Designing a minibinder against a DUF3467 domain-containing protein

The target, a DUF3467 domain-containing protein from Micrococcales or possibly one domain of it, had this sequence: MNARPTNVSITMPPDQVTGVHADFVSAWHTQDVFVLDFAAVVGPGRPGEGPEGQPVTQVDAQVIARVKLPPSQVFEVMKALEQQLSAWEAETGRRPQPRG

The binder, 83 residues long, started as: SNMVKVDNDDPDRWALVVVEIDFFDLNDDSGKPIFTNSFFFHLDAGKSMVLDLDSLTAFALGNAGLDDDTPYEVEIKIELMPQ

Co-folded model of the target and the binder:
Amino acid sequence: MNARPTNVSITMPPDQVTGVHADFVSAWHTQDVFVLDFAAVVGPGRPGEGPEGQPVTQVDAQVIARVKLPPSQVFEVMKALEQQLSAWEAETGRRPQPRG
Amino acid sequence: SNMVKVDNDDPDRWALVVVEIDFFDLNDDSGKPIFTNSFFFHLDAGKSMVLDLDSLTAFALGNAGLDDDTPYEVEIKIELMPQ
Repeated sequence: MNARPTNVSITMPPDQVTGVHADFVSAWHTQDVFVLDFAAVVGPGRPGEGPEGQPVTQVDAQVIARVKLPPSQVFEVMKALEQQLSAWEAETGRRPQPRG
Repeated sequence: SNMVKVDNDDPDRWALVVVEIDFFDLNDDSGKPIFTNSFFFHLDAGKSMVLDLDSLTAFALGNAGLDDDTPYEVEIKIELMPQ
């Protein structure tokens, strides 16, 4: 067999270094891909009305990134995140809590 | 609209609110959904939130990509998981 091994080089475009902020995640899949929709709150809260007429704060959110993963990557992503979370807990003595 | 209030009655722990929206093909007797979309929200200790189920269902329906001819039914499950 004469095929050479694959070499993968990764670069970071300068305009992607900061990344994007997300408040919520939606997950679903098709037959061929897993989809993560990362959404963020946009704008300030607005007055609204709840199901029994009570006042509520209406908050709008927008999908800021849709990431499609092949099924083969899903387990590796889950494993990597578990490892990172465990390390973070050990280093900080904290448990995951969203910041207000 | 179809709105549901969710209360986190725990004074000390925040909760993960998990909303699962399942689509069933009415022509399919398997009892299994043909599409599932999950949502994950943070709810502070002692606080409440309101879920706009119509908005979440519309978002999920767009993802499901059902044929116009597919008669479907939706089941919504809401679980509050204290952390």

The site centred on a target strand that included Phe24, Val25, Ser26, Ala27 and Trp28. The binder's third strand paired with it through backbone hydrogen bonds, while the binder's helix reached target Asp37, Val63 and Arg66, and its first and fourth strands met target Pro51. All structures here were computer models, and the effects on binding were predicted from them rather than measured. Each round edited the parent sequence, meaning the best design up to that point.

Round 1 made N37D, and once it was made, the predicted interaction with the target was undermined. Binder Asn37, in the third strand, had hydrogen-bonded to target Ser26 and rested against target Trp28. Aspartate kept the ring contact but lost the bond, and the backbone of binder Ser38 also let go of Ser26. Aspartate has nearly the shape of asparagine, so its charge or its lack of a side-chain hydrogen-bond donor was the likely problem.

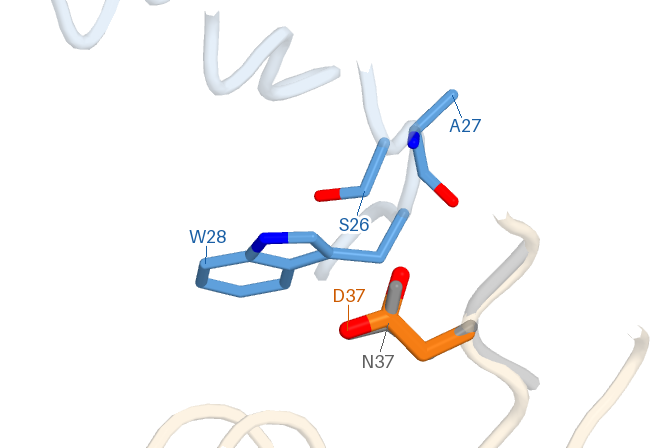
N37D near target Ser26, Ala27 and Trp28, with the old side chain in gray, the new one in orange and the target's residues in blue. Only one of the repeated predictions is pictured each time, with dashes for its possible hydrogen bonds; the text goes by what most predictions agree on, which may be fewer bonds.

In round 2, N37T greatly weakened predicted binding. The binder could not be placed reliably on the target, so there were no new contacts to compare with those of Asn37. Threonine generally suits strands, but it is branched close to the backbone and has no amide, which may have made it a poor fit beside target Ser26 and Trp28.

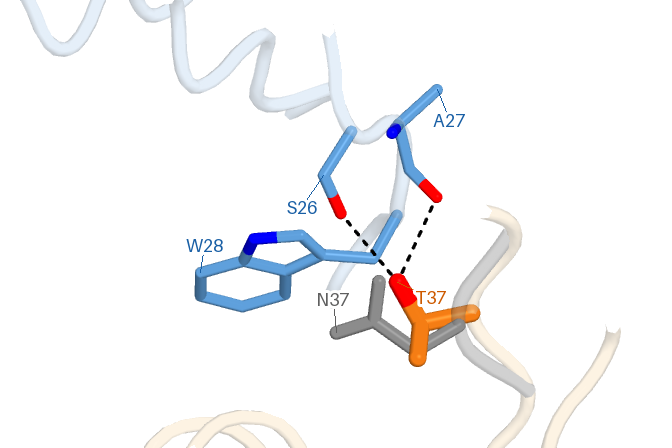
N37T beside target Ser26, Ala27 and Trp28.

Round 3 combined F35L and F40N, and in this variant the binder's modelled hold was weaker. Both positions lay in the third strand. Leu35 still leaned on target Trp28, as phenylalanine had. Phe40 had covered target Val25 and paired with its backbone, whereas Asn40 only grazed that valine and target Phe24. A small polar group probably matched this nonpolar patch badly, though either edit could have contributed.

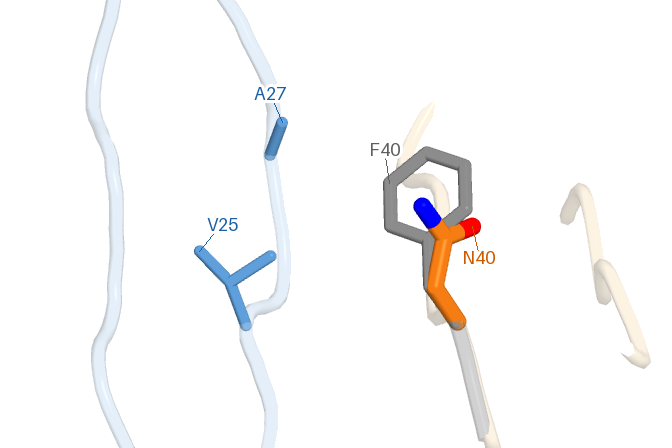
F40N with target Val25 and Ala27.

Once D44I was made in round 4, the predicted interaction was strengthened. Asp44, in a binder loop, had made no lasting contact, but isoleucine settled against Gly100 at the end of the target's tail. Replacing a charged group that prefers water with a hydrocarbon plausibly let the loop add some contact surface. D44I entered the parent sequence.

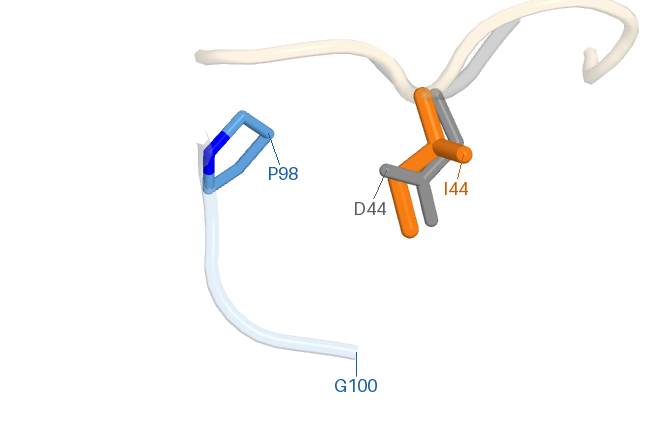
D44I with target Pro98 and Gly100.

In round 5, N37M with F41Y sharply weakened predicted binding. In the parent sequence, Asn37 touched target Trp28 and hydrogen-bonded to target Ser26 and the Ala27 backbone, while binder Phe41 lay against target Phe24. The variant gave no dependable model of the complex. Methionine removed an amide and tyrosine added a hydroxyl at a nonpolar contact, and either could have been costly.

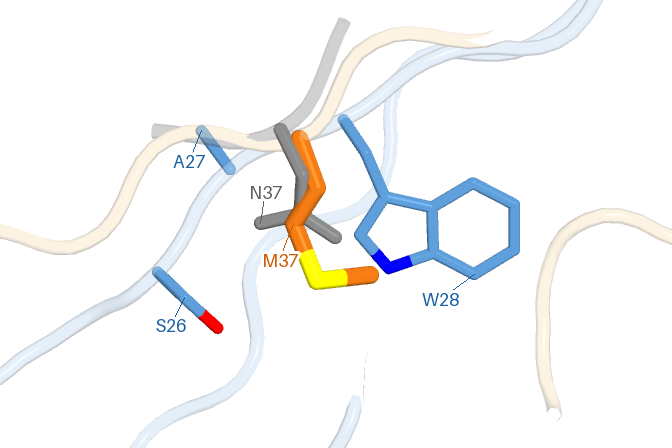
N37M near target Ser26, Ala27 and Trp28.

In the M3K variant of round 6, the binder's computed hold was essentially unchanged. Lysine, in the first strand, lay along target Pro51 as methionine had, and added a hydrogen bond to the backbone of target Glu49. Elsewhere, binder Ile44 lost touch with target Gly100, so gain and loss may have cancelled. The parent sequence stayed as it was.

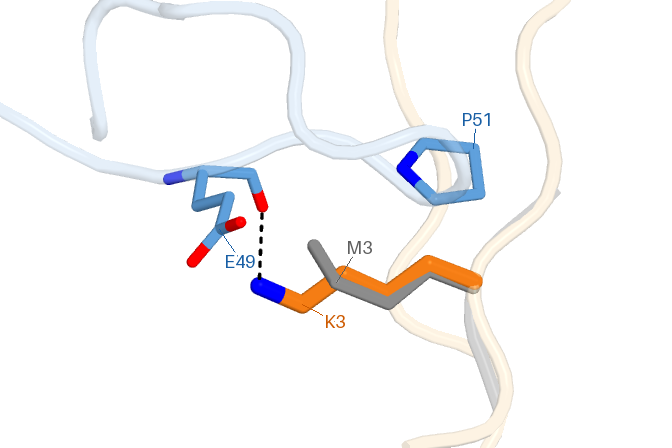
M3K with target Glu49 and Pro51.

Once K5L and V74I were made in round 7, the predicted interaction remained about that of the parent sequence. Leu5 in the first strand, like the lysine it replaced, only brushed target Pro51 and Gln54. Position 74, in the binder's fifth strand, had no persistent target contact with either side chain. Neither edit was kept.

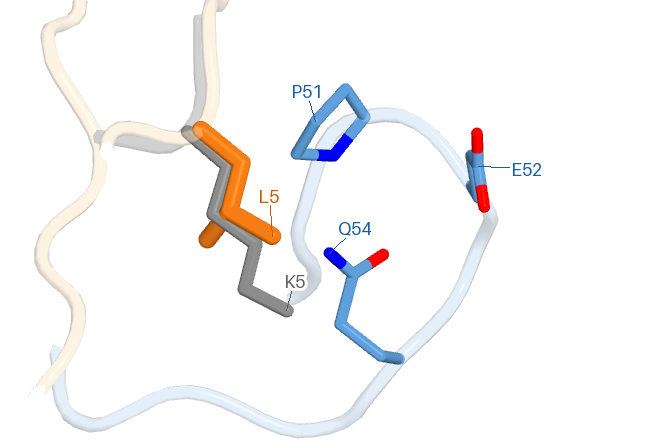
K5L near target Pro51, Glu52 and Gln54.

In round 8, F35Y with N37Q weakened predicted binding severely, leaving no trustworthy bound arrangement. Binder Phe35 and Asn37 had both rested on target Trp28. The edits look conservative, one adding a hydroxyl and the other a methylene, but the space around that tryptophan may have been too closely fitted for them. Their separate effects were unknown.

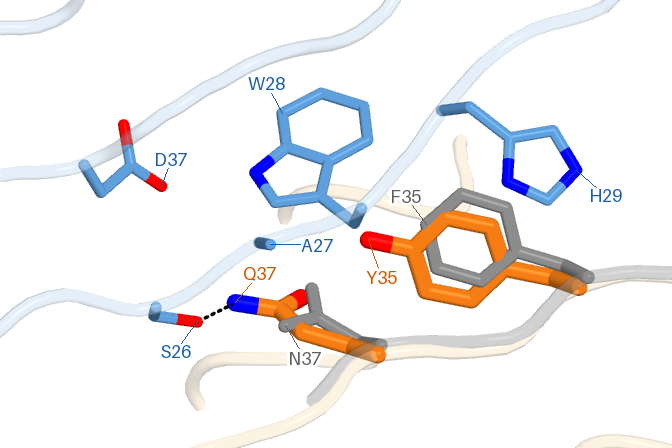
N37Q and F35Y with target Ser26, Ala27, Trp28, His29 and Asp37.

In round 9's variant, F40W with H42F, the modelled hold was weaker. Trp40 preserved the backbone pairing and side-chain contact with target Val25 and spread onto target Ser26 and Ala27. Further along the third strand, Phe42 met target Pro98 just as histidine had. The contacts did not explain the decline: touching more of the target was no guarantee of a better design.

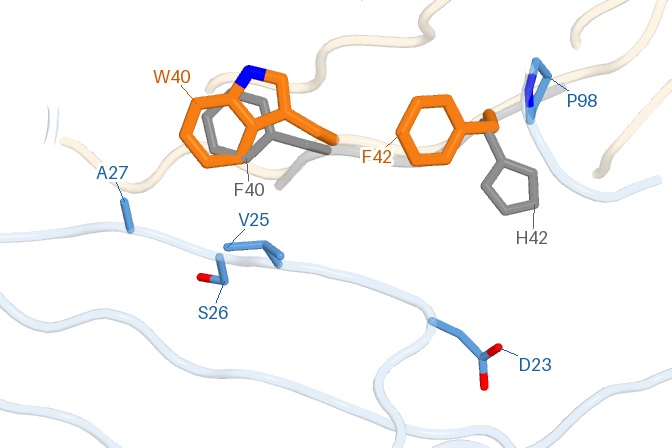
F40W and H42F with target Asp23, Val25, Ser26, Ala27 and Pro98.

Once M3I and N63G were made in round 10, the predicted interaction was badly undermined, and the binder's position became uncertain. Met3 had touched target Pro51, while Asn63, in the helix, had lain against target Trp28 and hydrogen-bonded to target Arg66. Glycine has no side chain for those tasks and tends to destabilize helices, making it a natural suspect, although the branched Ile3 could not be cleared.

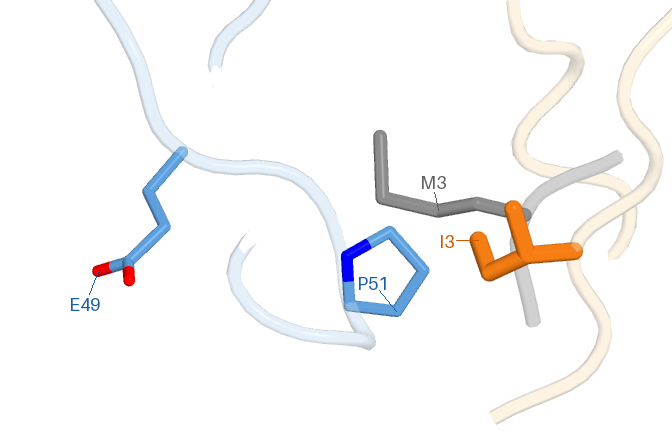
M3I with target Glu49 and Pro51.

In round 11, M3K with F39H improved predicted binding. Lys3 again met target Pro51 and bonded to the Glu49 backbone. In the third strand, Phe39 had simply pressed on target Ser26, whereas histidine gave that polar residue a hydrogen bond. Binder Asn37 and Ser38 gave up their bonds to Ser26, Asn37 also lost its bond to target Ala27, and binder Ile44 gained contact with target Pro98. Because M3K alone had been neutral in the same parent sequence, the benefit probably came from His39, by itself or together with Lys3. Both edits were carried forward.

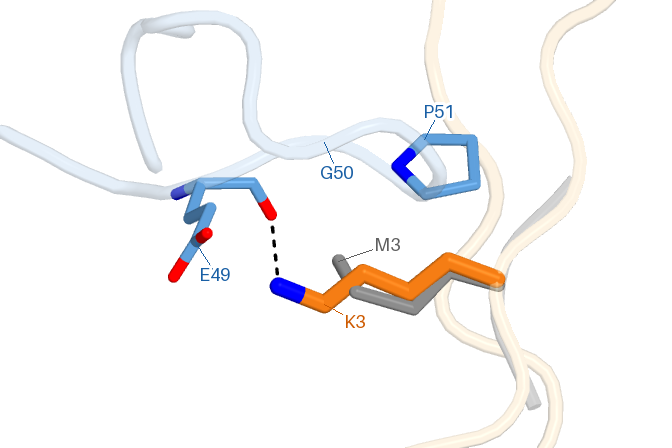
M3K near target Glu49, Gly50 and Pro51.

Round 12 paired F35W with I44W, and this variant's expected hold was far weaker. Phe35 had sat against target Trp28, and Ile44 against target Pro98 and Gly100, but with the tryptophans no convincing complex emerged. One or both of the larger side chains may have overfilled the available space.

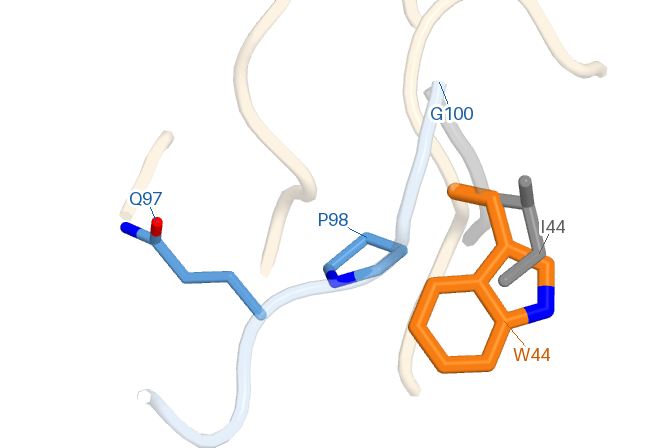
I44W with target Gln97, Pro98 and Gly100.

Once W14Y was made in round 13, the computed interaction was undermined. Trp14, in a binder loop, had rested on target Pro98 and hydrogen-bonded to the backbone of target Pro96. Tyrosine retained the Pro98 contact without the bond, suggesting that its smaller ring and differently placed donor fitted the target's tail less well.

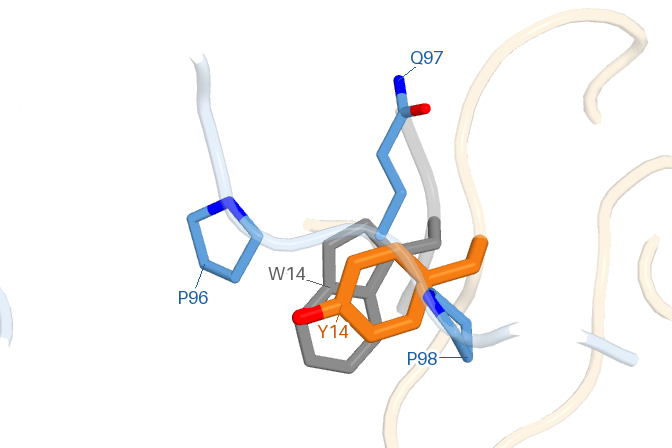
W14Y beside target Pro96, Gln97 and Pro98.

In round 14, F35M with F40N weakened predicted binding. Where Phe35 had lain against target Trp28, methionine merely skimmed it and the neighbouring His29. Asn40 held the backbone bond to target Val25 this time, yet lacked phenylalanine's packing against it. The edits could not be separated, but together they suggested that strand pairing needed support from nonpolar side-chain contact.

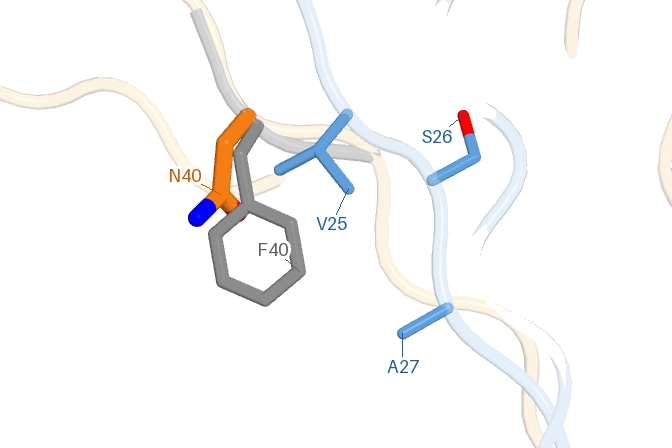
F40N near target Val25, Ser26 and Ala27.

In the N37E and Q83R variant of round 15, the modelled hold was much weaker. Glu37 still lay against target Trp28, and the binder's last residue made only glancing contact with target Arg95 before and after. These contacts offered no explanation. The earlier aspartate result hinted that negative charge was unwelcome at binder position 37, though placing arginine near another arginine could also have hurt.

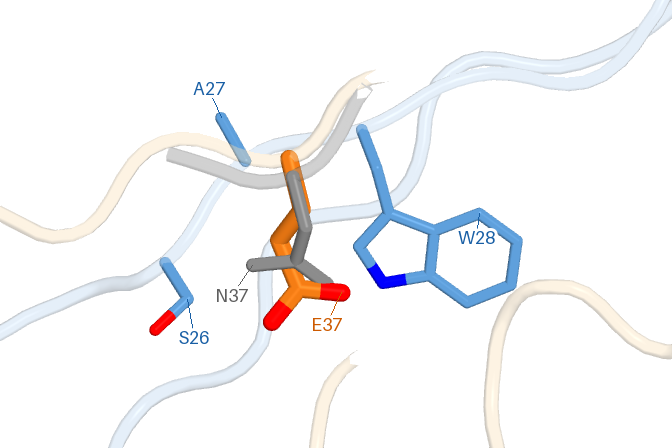
N37E with target Ser26, Ala27 and Trp28.

Once F35E and F59H were made in round 16, the predicted interaction was heavily undermined. Glu35 scarcely reached target Trp28 and His29, giving up the aromatic contact of Phe35. In the helix, Phe59 had covered target Asp37 and Val63; histidine stayed on the aspartate and hydrogen-bonded to it, but left the valine. The new bond apparently could not repay the nonpolar contact lost across the pair.

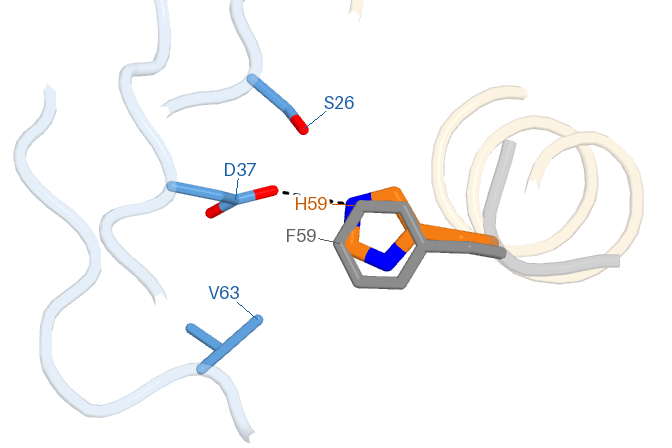
F59H with target Ser26, Asp37 and Val63.

In round 17, F41A drastically weakened predicted binding. Alanine removed the third-strand ring that had met target Phe24, and the binder no longer had a well-defined place on the target. As a lone edit, it showed that Phe41 mattered, most likely through that aromatic pairing, although the ring may also have supported the binder's own fold.

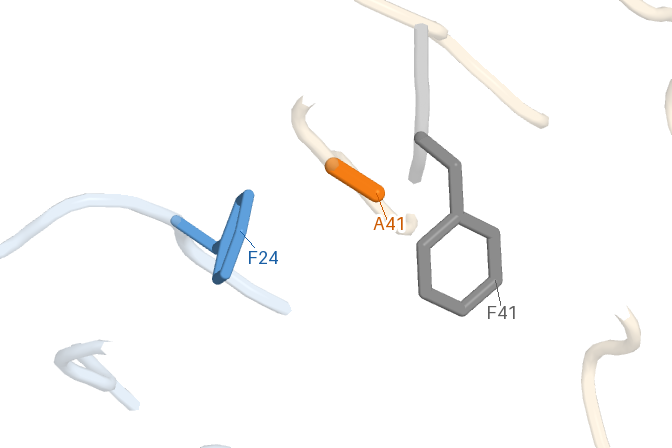
F41A beside target Phe24.

Round 18 brought K5W and S38E, and in this variant the predicted hold was stronger. Lys5 had hardly reached target Pro51 and Gln54, whereas the broad tryptophan ring lay against both and against target Val56. Glu38, in the third strand, kept serine's backbone pairing with target Ala27. The contacts pointed to Trp5, perhaps spanning a gap that leucine had not, but neither edit was tested alone. Both joined the parent sequence.

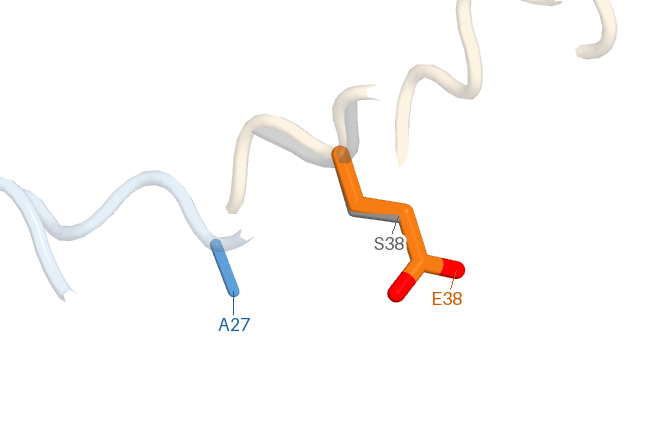
S38E beside target Ala27.

The best design overall carried M3K, K5W, S38E, F39H and D44I. It was predicted to bind far better than the starting design, and its interface was modelled with confidence.

Its sequence was: SNKVWVDNDDPDRWALVVVEIDFFDLNDDSGKPIFTNEHFFHLIAGKSMVLDLDSLTAFALGNAGLDDDTPYEVEIKIELMPQ

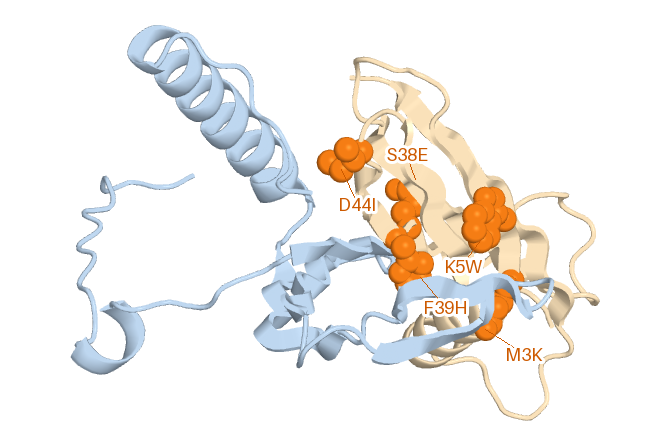
The whole final complex, with the target in pale blue, the binder in pale orange and the side chains that differ from the start as orange spheres.

The predictions favored a binder whose third strand paired with target Val25 and Ala27 through the backbones of positions 40 and 38, backed by well-fitted side chains. The clearest preferences were phenylalanine at binder position 41, against target Phe24, and asparagine at 37, against target Trp28, even though that asparagine's hydrogen bonds to the target did not persist. Histidine at 39 suited the polar target Ser26. Binder Phe35, Phe40, Phe59 and Asn63 also appeared worth keeping, though they were changed only in paired edits.

Around that core, the predictions favored binder Trp14 and Ile44 against the target's tail near Pro98, and, less separably, binder Lys3 and Trp5 around target Pro51. They disfavored replacing binder Asn37, even with a close relative, and removing the ring at 41. Designs also fared worse when their edits included glycine at 63, a polar replacement for phenylalanine at 35, 40 or 59, or tryptophan at 35, 40 or 44, where a smaller side chain already met the target.